Edits to a helical minibinder against a MerR family regulator

The starting design is a 78-residue minibinder that lays two helices against a MerR family transcriptional regulator from the Bacteroidota/Chlorobiota group.

Target sequence: MKKLYYSIGEICKMTGIEAHVLRYWETVFPQLSPMKGKSGARRYKEADIALILELQDLIHHKGYSTQGALKVLEKKASTPGEHQPDAKETLSGDLKRELLEIRETLSVIYQKL

Starting binder sequence: SAEPQPGDSPRIAFYRRLLRRHRRRAGRILRRAAEIPRRFARNPDPEEEARAKRALKETIRAEIESIDEAVELMDALQ

Co-folded model of the target and the binder:
């Protein structure tokens, strides 16, 4: 069964982004508006995660300021349909397969200990 | 490959970072697993050897769980 929502803690663990940075981005980037559950805890869905990864790429890896990243996002919203689909399914499948190979190696070691 | 490539989408760049992280962790686990028999062949200590093996098993279990979480996220983002 496909997981629909991720907590802020799960996103932080996976991406390496600190929670206070994500909360700050929510205040700066109106496009990043995760739902809040009954308890008020943030619930991130696929679209939210895709946006977080884009922001991480722009700000942490390409050196954009938050204002610069905001302009990039606003430009994309003004020209719907210019967004390209993410990487080819084959490439992401190759990377997933490599992870699963690591998993299998660790499983073998676990059994032999 | 886990190495960054020019033109990678944000999603693919992230997947490569995950793969590098897990490769590095697995490498450390492999080295620890190989060291246990060498260490205790030189200085036999069955109780300490059992403790070292149990600690490493727990690390492996946690890492397998972490890999499963990464795969689940990759599936959710497809």
């Amino acid at each position: 069964m496909k997981k629909l929502y991720y907590s802020i803690g799960e996103i932080c663990k996976m991406t390496g982004i600190e929670a206070h940075v994500l909360r700050y981005w929510e205040t700066v980037f109106p496009q990043l508006s995760p739902m809040k559950g009954k308890s008020g805890a943030r619930r991130y869905k696929e679209a939210d995660i895709a946006l977080i990864l884009e922001l991480q790429d722009l700000i942490h890896h390409k050196g954009y300021s938050t204002q610069g990243a905001l302009k990039v996002l606003e430009k994309k919203a003004s020209t719907p349909g210019e967004h390209q689909p993410d990487a080819k399914e084959t490439l992401s499948g190759d990377l997933k397969r490599e992870l699963l190979e690591i998993r299998e190696t660790l499983s073998v070691i676990y059994q032999k200990l | 490959s886990a190495e960054p490539q020019p033109g990678d989408s944000p999603r693919i760049a992230f997947y490569r970072r995950l793969l590098r992280r897990h490769r590095r962790r697995a490498g450390r686990i492999l080295r620890r697993a190989a060291e246990i028999p060498r260490r205790f062949a030189r200085n036999p200590d069955p109780e300490e050897e059992a403790r070292a093996k149990r600690a490493l098993k727990e690390t492996i279990r946690a890492e397998i769980e972490s890999i499963d979480e990464a795969v689940e996220l990759m599936d959710a983002l497809q």

Both binder helices pack along a target helix bearing L95, L99, I102, L106 and I109. The start of the first and the end of the second also reach the target's N-terminal region, around M14 and I49. All structures and binding outcomes here are predictions, and none has been tested by experiment.

Round 1 makes the edit V71F in the second helix, where valine packs against target K96, L99 and L100. Computed binding goes down. Phenylalanine keeps those neighbors, but binder I67 and D68 lose packing and R21 loses a hydrogen bond, suggesting that the ring disturbs a close fit.

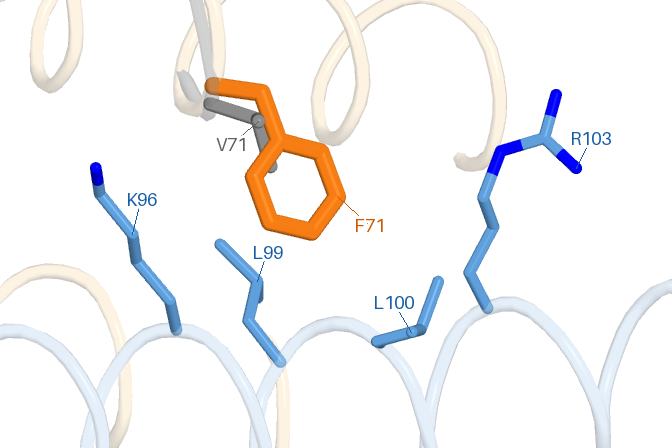
V71F near target K96, L99, L100 and R103, with the old side chain gray, the new one orange and target residues blue. Here and below, any dashes link polar atoms that lie close in one sampled model; the discussion ignores those that don't recur across predictions.

In round 2, R61N replaces a second-helix arginine that packs on target Y110 and hydrogen-bonds to it. Computed binding holds steady. Asparagine retains only the packing, so the hydrogen bond appears dispensable. The starting design remains the current lead.

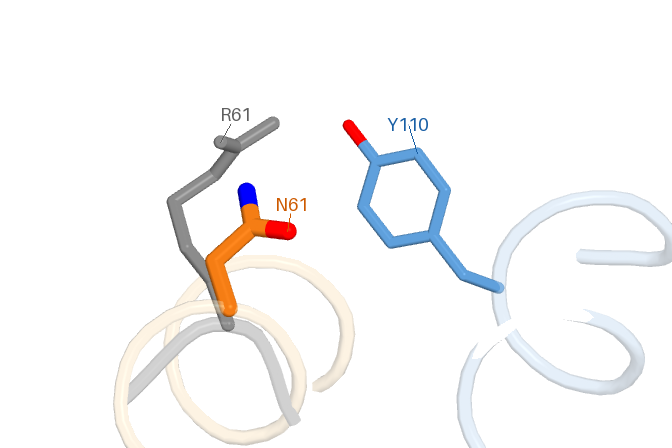
R61N beside target Y110.

Round 3 tests Q78F at the binder's C-terminus, where glutamine only grazes target E46 and S92. The edit lowers computed binding. The ring packs on target K88 and S92, while binder Y15 loses S92 and A76 loses its backbone hydrogen bond to target K2. The new packing may come at the expense of its neighbors.

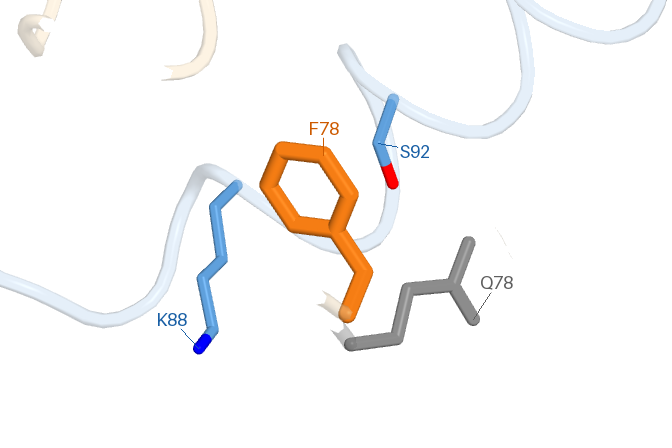
Q78F with target K88 and S92.

Round 4 brings R11K to the first helix, where arginine forms a salt bridge with target D86. Computed binding is essentially unchanged, and the edit is set aside. Lysine lacks the bridge and only brushes target L53, so that particular pairing seems unnecessary.

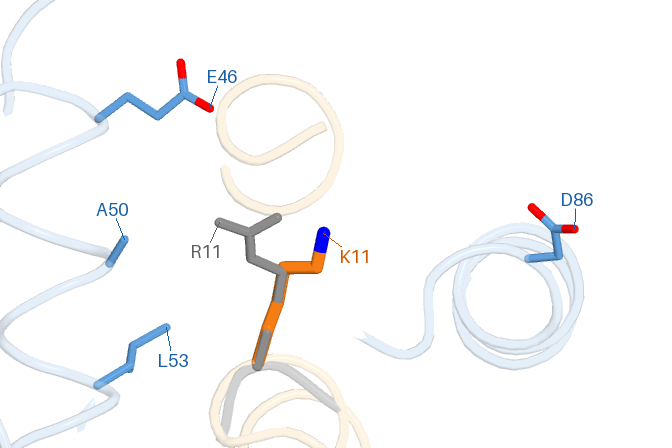
R11K among target E46, A50, L53 and D86.

The edit in round 5 is L77H, at a leucine that packs on target I49 near the end of the second helix. Computed binding falls. Histidine leaves I49 and makes only faint contact with target E46, and binder R21 and A76 lose hydrogen bonds. A more polar ring is probably a poor partner for this hydrophobic spot.

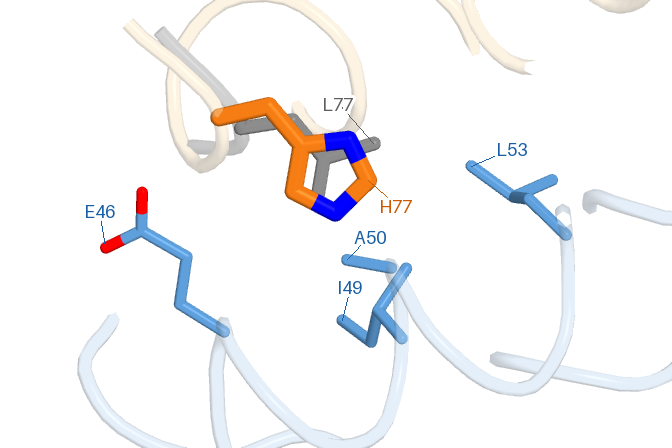
L77H near target E46, I49, A50 and L53.

Round 6 shortens a second-helix glutamate that packs on target K3, through E72D. Computed binding goes up, and this design becomes the current lead. Aspartate keeps the negative charge but only skims target Y6, and binder A76 loses its hydrogen bond to target K2. These contacts do not explain the gain.

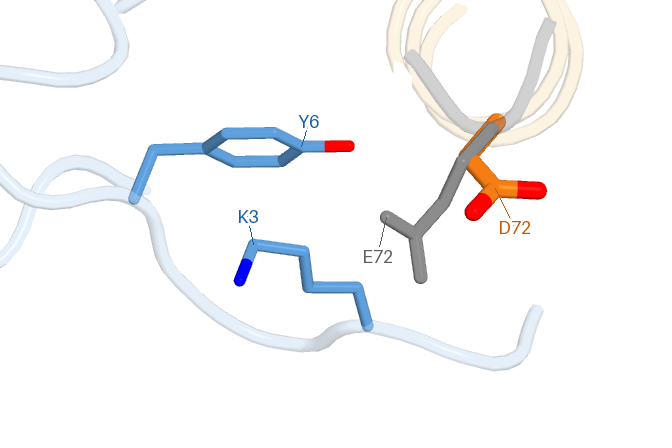
E72D with target K3 and Y6.

Round 7 applies L18F in the first helix, where the current lead's leucine lies in light contact with target M14 and L99. Computed binding drops sharply. Phenylalanine packs on M14, and target L99 exchanges contact with binder V71 for contact with M74. The ring may be too bulky for the space between these two parts of the target.

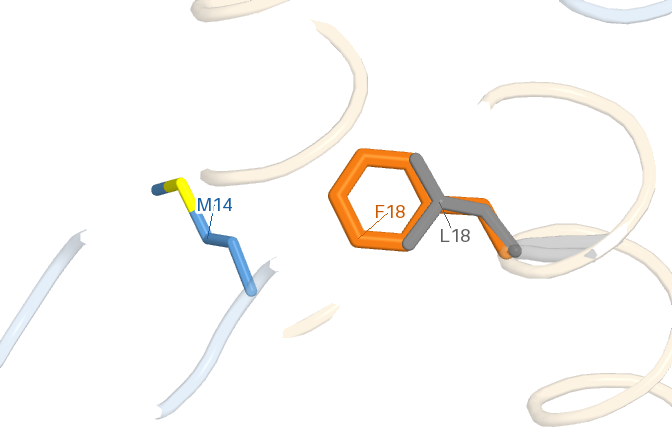
L18F beside target M14.

In round 8, P10Q replaces the proline that rests on target E54 and D57 at the start of the first helix. Computed binding goes down. Glutamine keeps only D57, binder R17 loses its hold on target H61, and binder D8 comes close to the like-charged target D86. Proline's rigidity plausibly helps position this end of the binder.

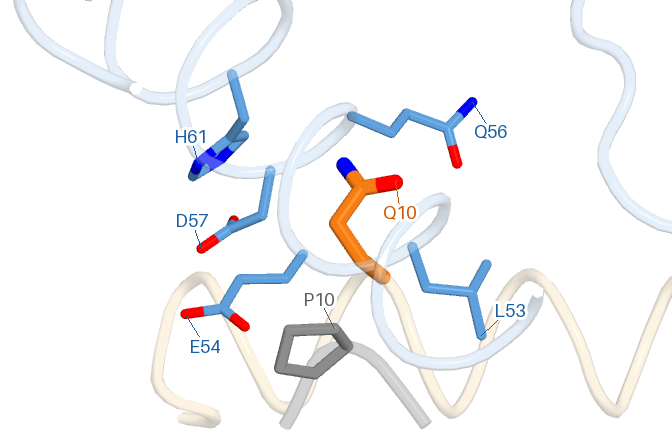
P10Q near target L53, E54, Q56, D57 and H61.

Round 9 reverses a first-helix charge with R16E, at an arginine that packs on target L95. A large fall in computed binding follows. Glutamate still touches L95, but binder I12 no longer does, and S1 loses its hydrogen bond to target E98. Repulsion from nearby acidic target residues such as E98 is a possible cause.

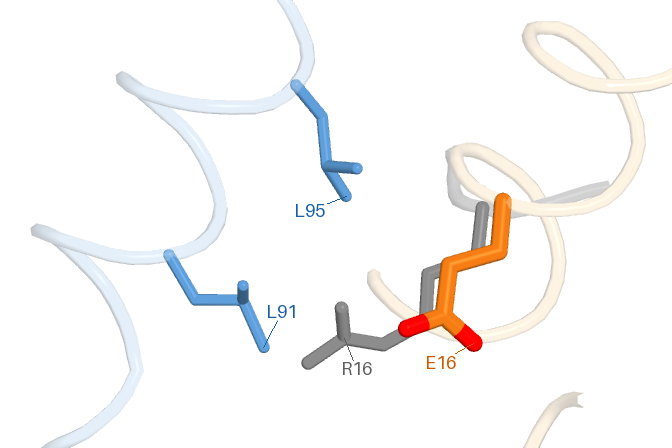
R16E with target L91 and L95.

Round 10 tries R11T, at an arginine that in the current lead only brushes target E46, A50 and L53. Computed binding declines. Threonine grazes L53 alone, and binder I12 and M74 both lose target L95. Since lysine is tolerated, the position seems to prefer a long, positive side chain, which would suit the acidic surroundings.

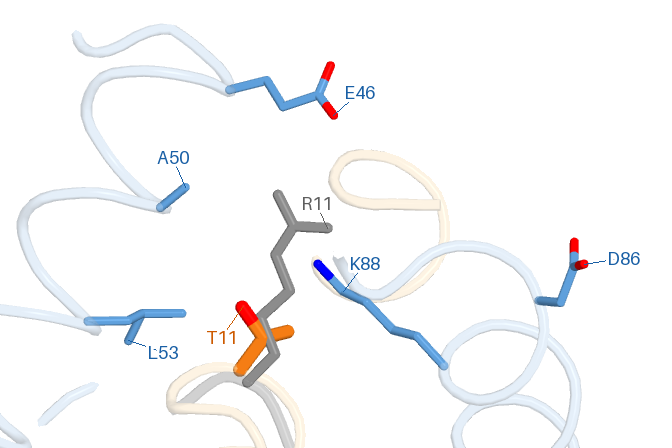
R11T among target E46, A50, L53, D86 and K88.

Round 11 introduces V71W, again at the valine lying against target K96, L99 and L100. Computed binding goes down. Tryptophan touches the same residues, while binder I64 loses target S107. Like phenylalanine, it finds no new partner and probably crowds a site that valine already fills.

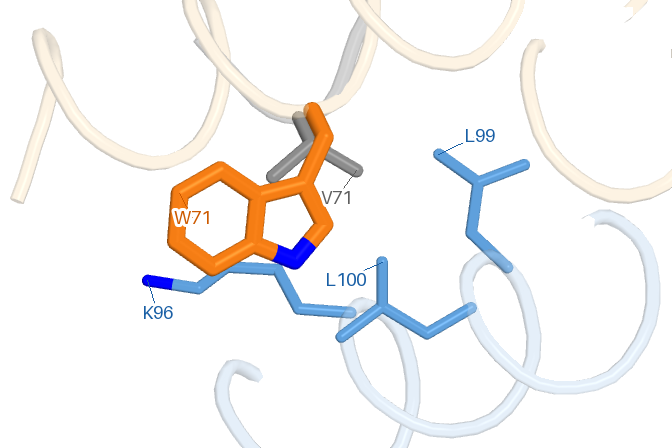
V71W against target K96, L99 and L100.

In round 12, K53R changes a second-helix lysine that has only slight contact with target L113. There is no appreciable shift in computed binding. Arginine lightly touches target K112 and L113, consistent with a peripheral position that accepts either positive residue.

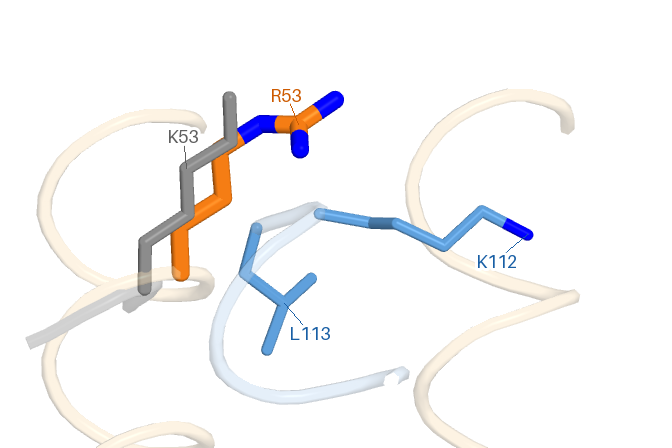
K53R near target K112 and L113.

Round 13 makes R61K, at the arginine that packs on and hydrogen-bonds to target Y110. Computed binding stays about level. Lysine hardly reaches the tyrosine, which, together with the asparagine result, suggests that this contact contributes little. The current lead still carries only E72D.

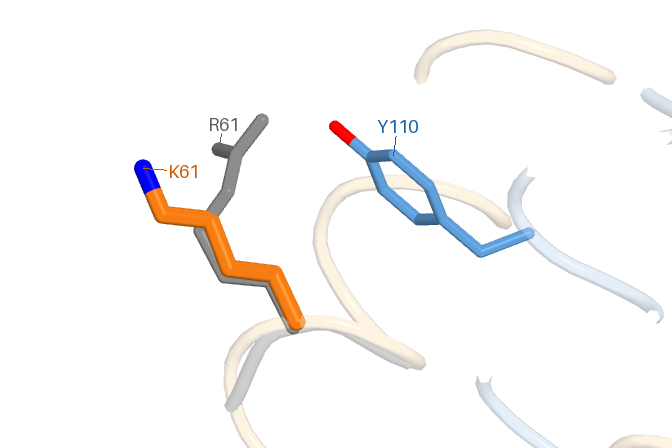
R61K beside target Y110.

Round 14 tests A76L near the end of the second helix, where alanine just reaches target Y6 and E46. Computed binding rises, and the edit joins E72D in the current lead. Leucine packs on target K2, Y6 and E46, and binder L73 gains a backbone hydrogen bond to Y6. The larger hydrophobic side chain likely fills vacant space, outweighing the packing that binder I12 and V71 lose on target L95 and K96, respectively.

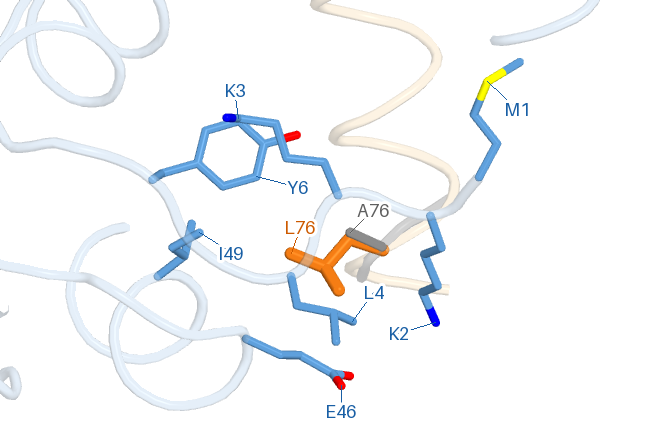
A76L among target M1, K2, K3, L4, Y6, E46 and I49.

Round 15 alters the binder's N-terminus with S1N, where serine makes a backbone hydrogen bond to target E98. Computed binding barely moves, and the edit is not kept. Asparagine also hydrogen-bonds to E98 and adds packing on it and on target L95, but contacts from a presumably flexible tail may be worth little.

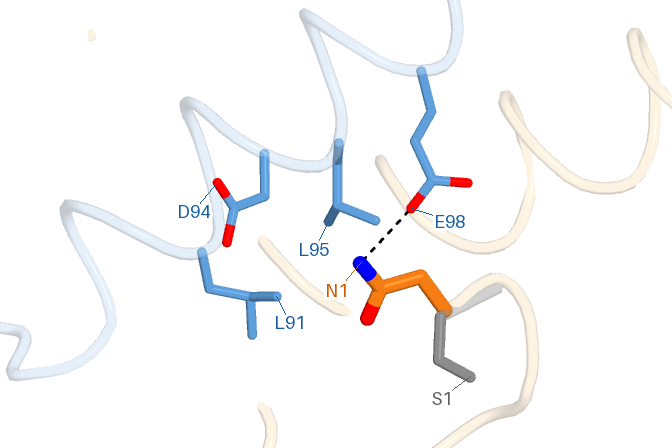
S1N near target L91, D94, L95 and E98.

In round 16, E63L replaces a second-helix glutamate that packs on target L106. Computed binding is much the same, so the current lead stands. Leucine packs on the same residue, and glutamate's carbon chain may already supply most of the useful contact.

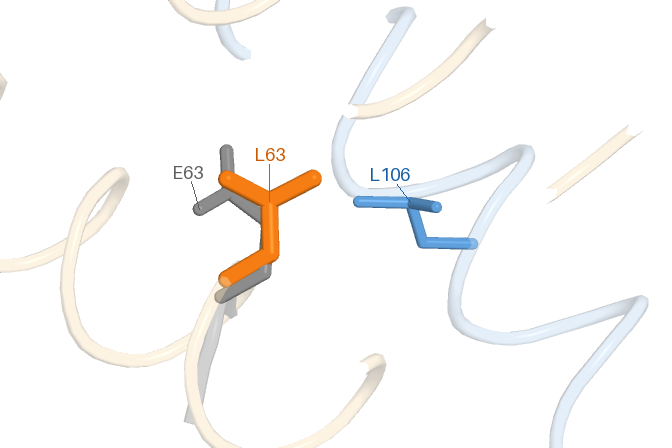
E63L beside target L106.

The best design overall carries E72D and A76L. Its computed binding is far above that of the starting design, and its interface is predicted with confidence.

Final binder sequence: SAEPQPGDSPRIAFYRRLLRRHRRRAGRILRRAAEIPRRFARNPDPEEEARAKRALKETIRAEIESIDEAVDLMDLLQ

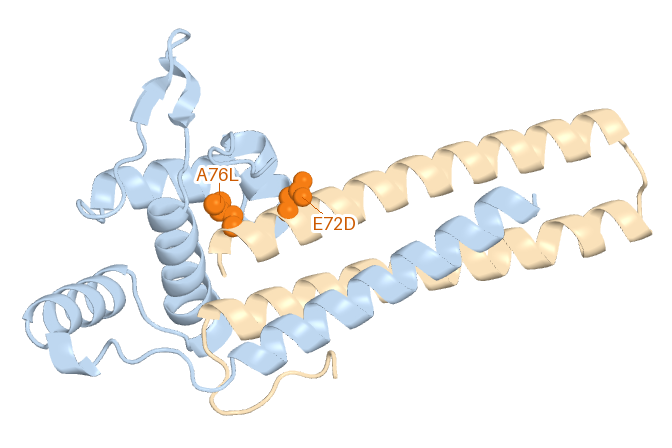
The final complex, with the target pale blue, the binder pale orange and the side chains that differ from the start shown as orange spheres.

The predictions favor a binder that covers the target's hydrophobic stripe from L95 to L113 with closely fitting aliphatic side chains. Binder L19, I29, L30, L56, I60, I64, I67, V71 and M74 supply these, although only V71 is tested here. Around them, binder R23, D68, E69 and D75 form modelled salt bridges with target E98, R103, K13 and K96, respectively. On the target's N-terminal region, binder F14 and L18 cover M14, while L73, L76 and L77 form a hydrophobic cluster against Y6 and I49. Leucine is preferred to alanine at binder position 76, and aspartate to glutamate at 72.

The predictions also favor proline at binder position 10, arginine at 16 and a long, positive residue at 11, while positions 1, 53, 61 and 63 accept the alternatives tried. The changes to avoid for computed binding are aromatic rings at 18, 71 and 78, histidine at 77, glutamine at 10, threonine at 11 and a negative charge at 16, with the edits at 16 and 18 costing the most.